Mutations in a nanobody designed against Arth_2474

The starting design was a 120-residue nanobody (VHH) with no reliably predicted position on its target, the UPF0102 protein Arth_2474 from Arthrobacter sp. All structures and binding effects described here were computed, not measured.

Target sequence: MRAKDLLGRRGEELAAGYLESQGMRIVDRNWRCSEGEIDIVALDGDSLVIAEVKTRKSLAYGHPFEAVGVAKLARLHRLASAWCRDHELRMPCRRVDVVAVLDDGAGQPRVEHLRGVG

Starting nanobody: DVQLVESGGGLVQPGGSLRLSCAASGDTSSIFLQGWYRQAPGKQRELVATIFSRGNIYYADSVKGRFTISRDNAKNTVYLQMNSLRPEDTAVYYCNALAVTGTPSLNDYWGQGTLVTVSS

Computed backbone of the complex, before any changes:
Amino acid sequence: MRAKDLLGRRGEELAAGYLESQGMRIVDRNWRCSEGEIDIVALDGDSLVIAEVKTRKSLAYGHPFEAVGVAKLARLHRLASAWCRDHELRMPCRRVDVVAVLDDGAGQPRVEHLRGVG
Amino acid sequence: DVQLVESGGGLVQPGGSLRLSCAASGDTSSIFLQGWYRQAPGKQRELVATIFSRGNIYYADSVKGRFTISRDNAKNTVYLQMNSLRPEDTAVYYCNALAVTGTPSLNDYWGQGTLVTVSS
């Protein structure tokens, strides 16, 4: 397993734990279909949340907002619809979140959560 | 309402197996998913496995290939077969059901938890 794959897996675990600590309920992870993949599917009250996880060793370059452009956001919303269709779930309240995980291996990982990026 | 009754926890050696059961009763027709969560001392609760009403299944990476979730619809029972157990699997395991009604109203139901201890 390559080092970047291990970093990404650890980042997703940290993100999932963080979202749970915020009262959200994780219901699916790493879901794939022909249109792409969703990192985390969660419920926050009556809202379906698609969380995109960004894992890095440094915050020196870029903010989580810069990593999710209009085209990517549109695709994430299409993936949310596909997930709902595949699971026969009707969830009119949907949102995309970004979770940025900084894990340089030297200390406590840091997590930044941006709710509702689009 | 939905009631969940868990069984099957206990003490087992590393490399051993256990099967957890979760029997559901009450209004089970609105259940969207059932699953297992676990919480080790001092840690956050984590999702272990989910089975959706349509049969889709999720496993956490830490258990994939070792644990199998299954459902017997006739008995309204969900099972977690845990093989190749490791000390890090030690936790209280909680059965869960999420029901979805209305537009929507989400209702979580939880069992009382069953302790799994993996120790030599």

Numbering runs sequentially along each chain and follows no antibody scheme. Residues belong to the nanobody unless marked as the target's. Each trial was compared with its parent, the best design up to that point.

The first trial combined F52→E in CDR2 with P104→L and L106→R in CDR3, and gave a predicted loss in affinity. Two hydrophobic side chains had become charged, but neither design had a dependable pose, so contacts could not explain the loss.

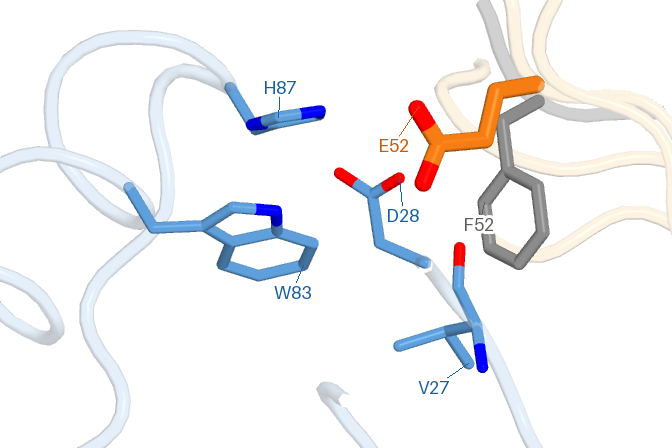
F52→E near target V27, D28, W83 and H87, with the parent overlaid on the new pose (old side chain gray, new orange, target residues blue). Only one of the repeated predictions is pictured each time, with dashes for its possible hydrogen bonds; the discussion ignores those that don't recur across predictions.

With R54→K in CDR2 and L106→N in CDR3, the complex was predicted to be looser than the parent's. One mutation kept a positive charge and the other replaced a hydrocarbon side chain with an amide. The binding position remained unresolved.

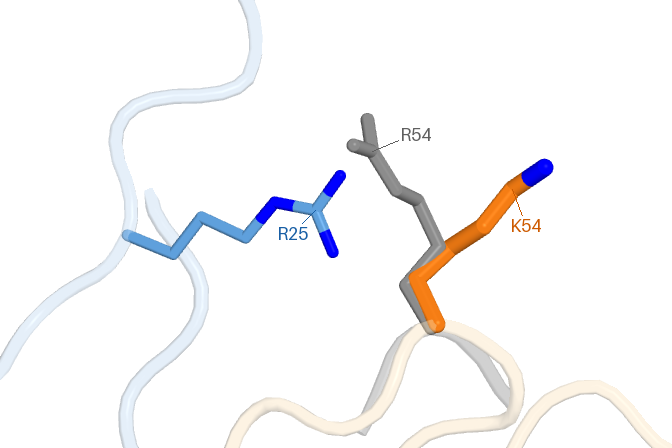
R54→K near target R25, with the parent overlaid on the new pose.

For the CDR2 variant carrying N56→L and Y58→A, modelled binding deteriorated. An amide and an aromatic ring were removed, though no contact could be assigned to either.

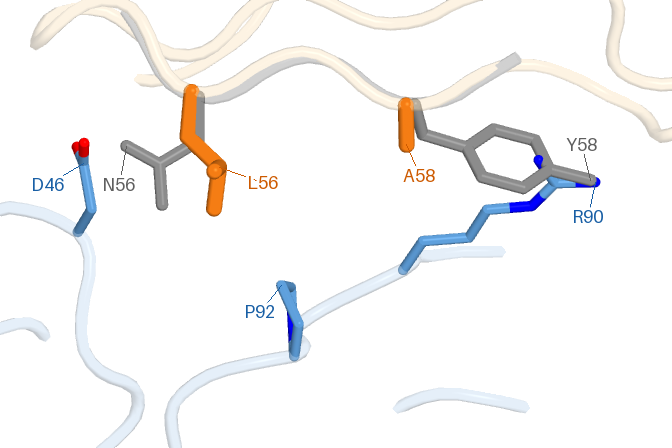
N56→L and Y58→A with target D46, R90 and P92, the parent superimposed on the new pose.

Relative to the parent, Y58→F and P104→D made the nanobody a poorer predicted binder. CDR2 lost a hydroxyl and CDR3 gained a negative charge, and the placement stayed uncertain.

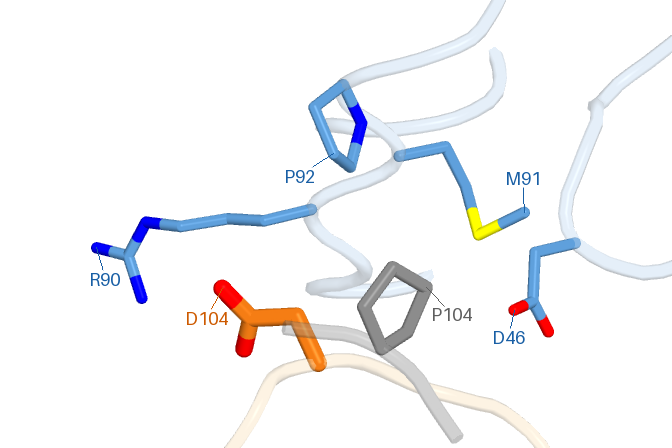
P104→D with target D46, R90, M91 and P92.

In terms of computed binding, R54→K with Y58→R was neither a clear gain nor a clear loss. The extra positive charge in CDR2 produced no settled pose, and the starting design remained the parent.

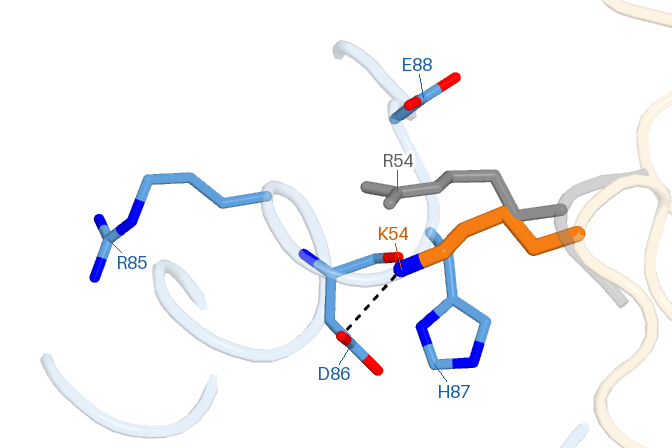
R54→K with target R85, D86, H87 and E88.

Given N96→D, P104→I and L106→I in CDR3, binding was expected to diminish. Again, no trustworthy interface was available to show why.

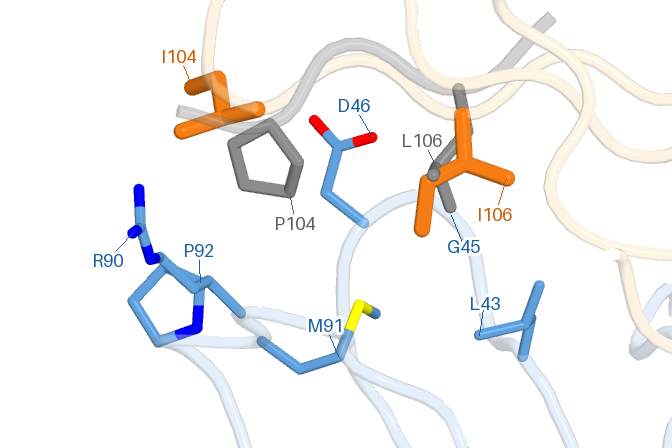
L106→I and P104→I with target L43, G45, D46, R90, M91 and P92.

The variant with F52→I, P104→G and S105→R showed a predicted gain in affinity and became the parent. It also had a defined pose. I52 rested against target H87, R105 formed a salt bridge with D46 in a target loop, and G104 grazed target R90 and M91. A smaller hydrophobic residue, a complementary charge or a more flexible CDR3 backbone could each have helped, but none was tested alone.

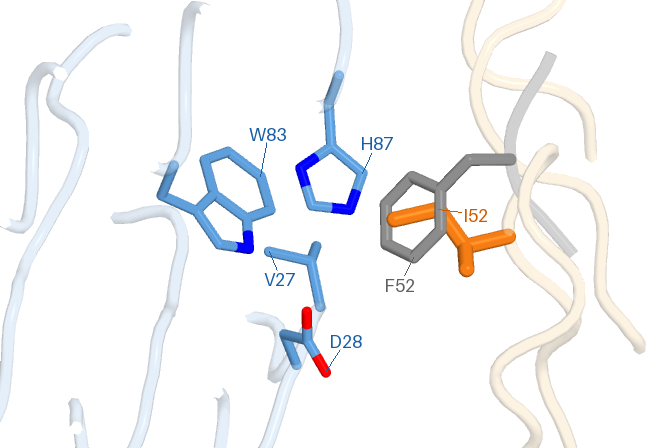
F52→I with target V27, D28, W83 and H87.

The complex bearing F32→S in CDR1, Y58→N and R105→T was predicted to be far looser than the parent's. F32 had packed against target W83, H87 and L89, while Y58 had lain against target D28 and R29, hydrogen bonding to the former and to the backbone of the latter. Small polar residues replaced both rings and the arginine paired with target D46, which plausibly explained why the pose became uncertain.

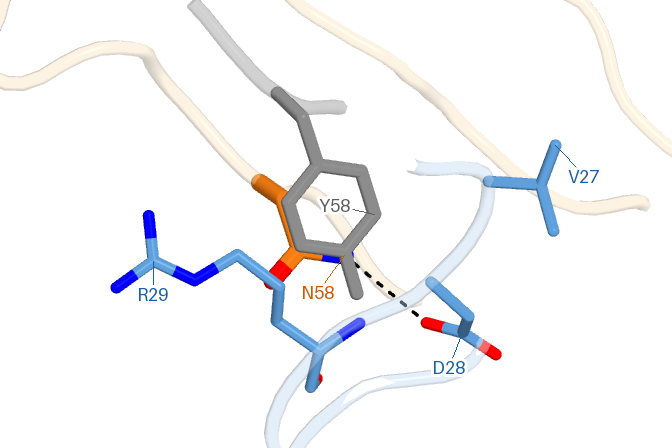
Y58→N with target V27, D28 and R29.

For L98→S with T103→R, both in CDR3, predicted binding deteriorated sharply. L98 had leaned on target R25, whereas T103 had only brushed target R90. The variant could not be placed reliably. Serine may have offered too little packing surface, or the new arginine may have been repelled by target R90.

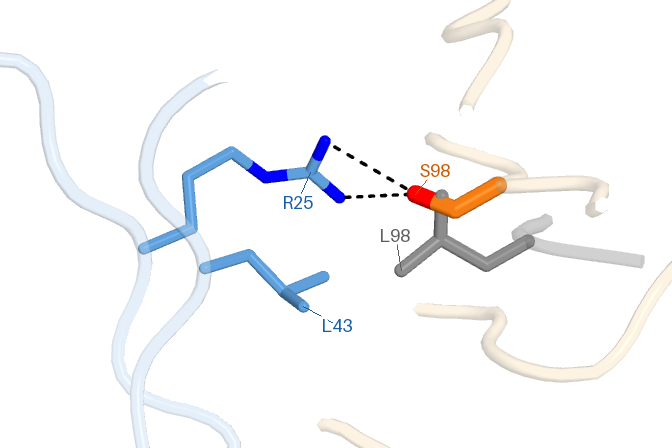
L98→S with target R25 and L43.

Compared with the parent, S53→R and R54→K in CDR2 made a far better predicted binder, and both were carried forward. S53 had made no consistent contact, and R53 only skimmed target H87 and E88. K54 kept the arginine's salt bridge with target D86, its hydrogen bond to that residue's backbone, and its packing against target D86 and H87.

These local contacts did little to explain so large a gain. Elsewhere, framework L47 met target E20, I52 met target V27, and the L106 backbone hydrogen bonded to target D46, while L33 left target V27 and Y37 lost a hydrogen bond to target R25. The benefit may have come from this wider adjustment.

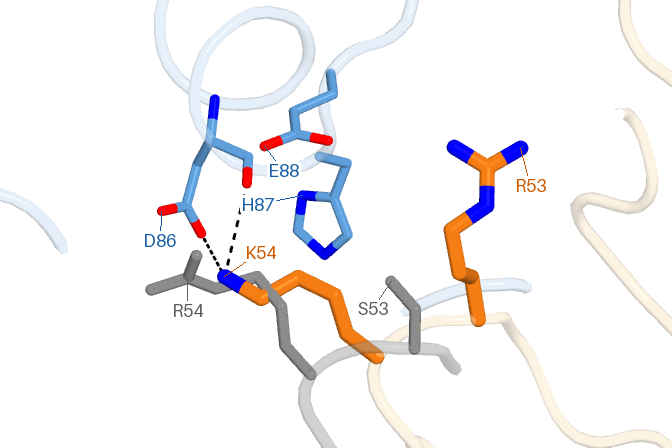
R54→K and S53→R with target D86, H87 and E88.

In modelled binding, F32→I with Y58→L was a step backward. F32 had covered target V27, W83 and L89, whereas I32 reached only target H87. L58 kept the tyrosine's contact with target I26 and added target E20. The pose shifted, and despite some new contacts elsewhere, K54 lost its hydrogen bond to the target D86 backbone and its packing with target H87. Isoleucine was possibly too small to span the patch beneath the ring.

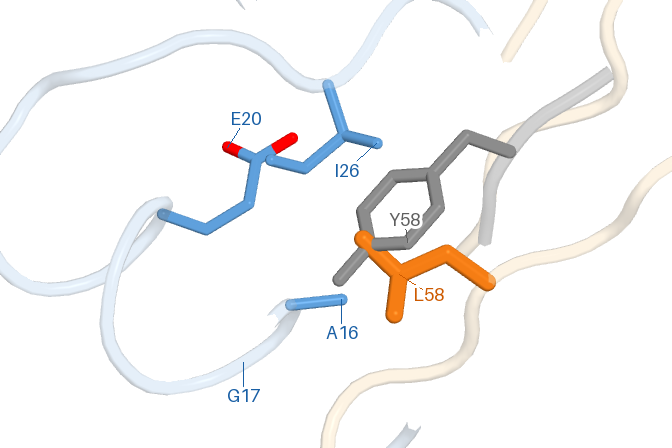
Y58→L with target A16, G17, E20 and I26.

Given T50→V and N56→R in CDR2 and D108→Q in CDR3, binding was expected to be greatly diminished. T50 had scarcely reached target I26, but N56 had hydrogen bonded to target D28, and D108 had formed a salt bridge with target R25. No dependable pose remained. Neutral glutamine cannot keep that charge pair, and arginine may have been too long for position 56 despite the acid nearby.

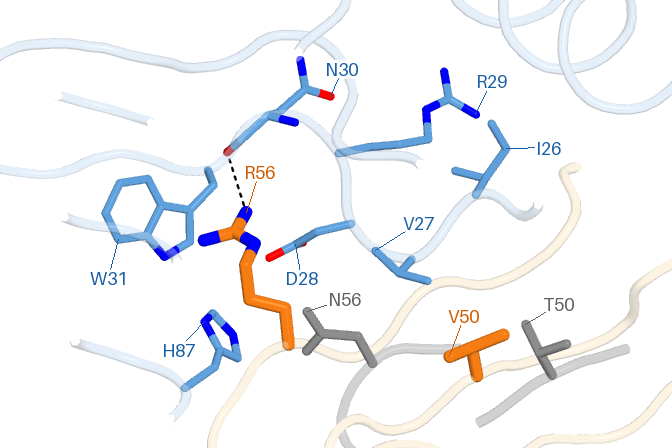
N56→R and T50→V with target I26 through W31 and H87.

The CDR3 variant with V100→I and L106→M gave a large predicted gain in affinity and became the parent. I100 kept the valine's contact with target L89 and extended to target M91. Like the leucine before it, M106 lay against target L43, G45, D46 and M91, with its backbone hydrogen bonded to target D46. L33 also gained packing with target R25, N56 bonded to the target V27 backbone, and K64 no longer sat near the like charge of target R29. The slightly greater reach of the new side chains probably suited this hydrophobic patch, although their effects were not separated.

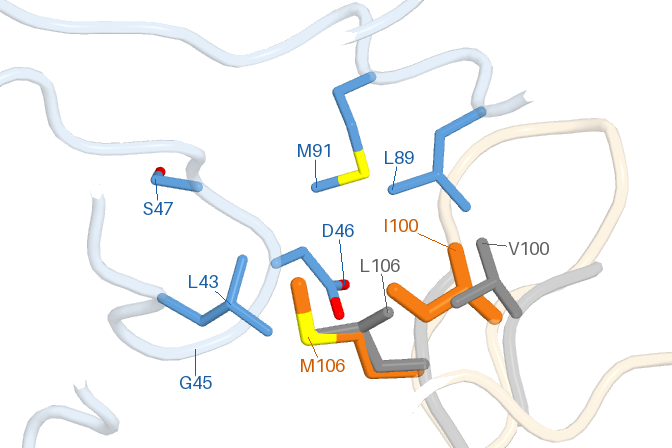
L106→M and V100→I with target L43, G45, D46, S47, L89 and M91.

With Y58→R and D108→Y, the modelled complex was much looser than the parent's. R58 exchanged packing against target E20 and I26 for a salt bridge with that glutamate, but came close to the positive target R29. Y108 touched target R25 without the aspartate's salt bridge. F32, L47 and I52 also lost packing with target L43, E20 and V27, respectively. The new charge pair apparently could not offset these costs.

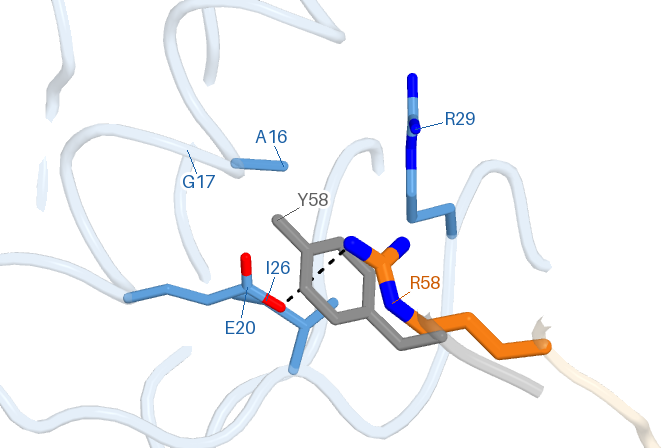
Y58→R with target A16, G17, E20, I26 and R29.

For the I52→V and Y58→F variant, computed binding worsened. V52 still touched target V27, while F58 kept target I26 but left target E20 for target V27, D28 and R29. L33, L47 and M106 lost packing with target R25, E20 and M91, respectively. Removing just a methyl group and a hydroxyl seemed enough to disturb the wider interface.

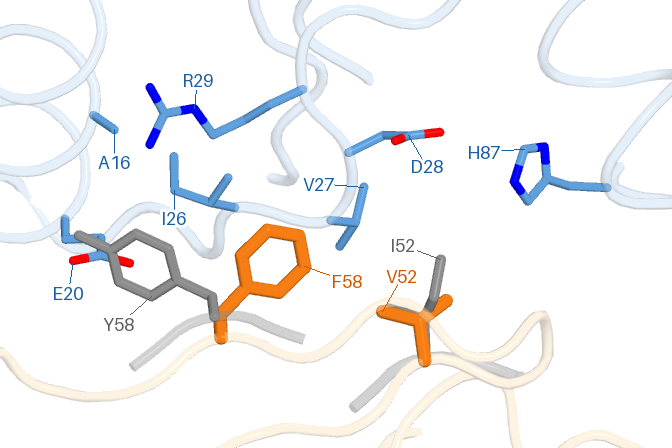
Y58→F and I52→V with target A16, E20, I26, V27, D28, R29 and H87.

Relative to the parent, Y58→R, G102→D and M106→N made a far poorer predicted binder. R58 again paired with target E20 near target R29, and D102, like the glycine, only grazed target R90. N106 still touched target L43 and hydrogen bonded to target D46 and the target G45 backbone, but gave up the methionine's other packing, including target M91. F32 also left target L43, and L47 left target E20. Polar contacts appeared to be a poor substitute for the lost packing.

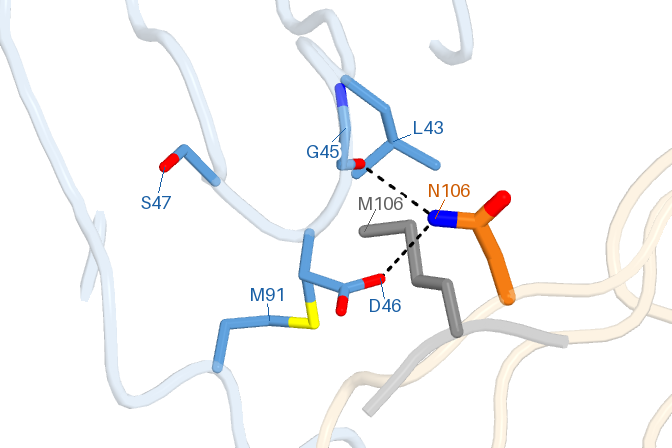
M106→N with target L43, G45, D46, S47 and M91.

The best design overall carried F52→I, S53→R, R54→K, V100→I, P104→G, S105→R and L106→M. It was predicted to bind far better than the start, with a confidently modelled interface.

Final nanobody: DVQLVESGGGLVQPGGSLRLSCAASGDTSSIFLQGWYRQAPGKQRELVATIIRKGNIYYADSVKGRFTISRDNAKNTVYLQMNSLRPEDTAVYYCNALAITGTGRMNDYWGQGTLVTVSS

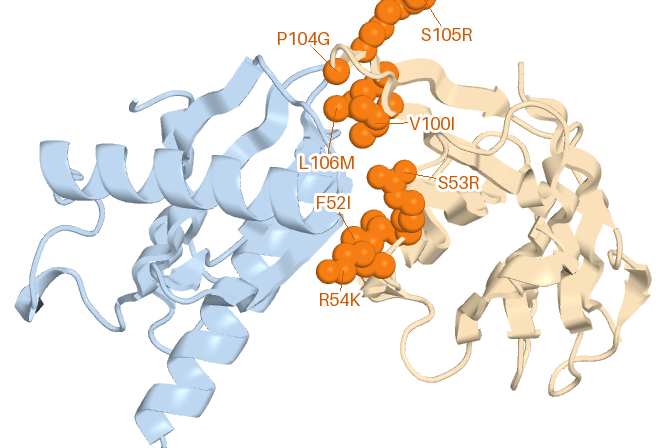
The final complex, with the target pale blue, the nanobody pale orange and the side chains that differ from the start as orange spheres.

The predictions favored a binder that covers the target's hydrophobic surface. Aromatic F32 spanned target V27, L43, W83, H87 and L89, supported by aliphatic I52 on target V27, I100 on target L89 and M91, and flexible, nonpolar M106 at target L43 and M91. Y58 lay against target E20 and I26, L47 against target E20, and L33 and L98 against target R25.

Around this packing, the predictions favored an acid at 108 for target R25, a positive side chain at 54 for target D86, and a short amide at 56 for target D28 and the target V27 backbone. R53 and G104 hydrogen bonded to the target backbone at H87 and R90, respectively, whereas the R105 salt bridge was not among the final contacts. The changes to avoid were shrinking F32, making 98 or 106 polar, neutralizing D108, and replacing Y58, particularly with a positive charge near target R29. Because every trial combined mutations, these preferences for individual positions remain inferences.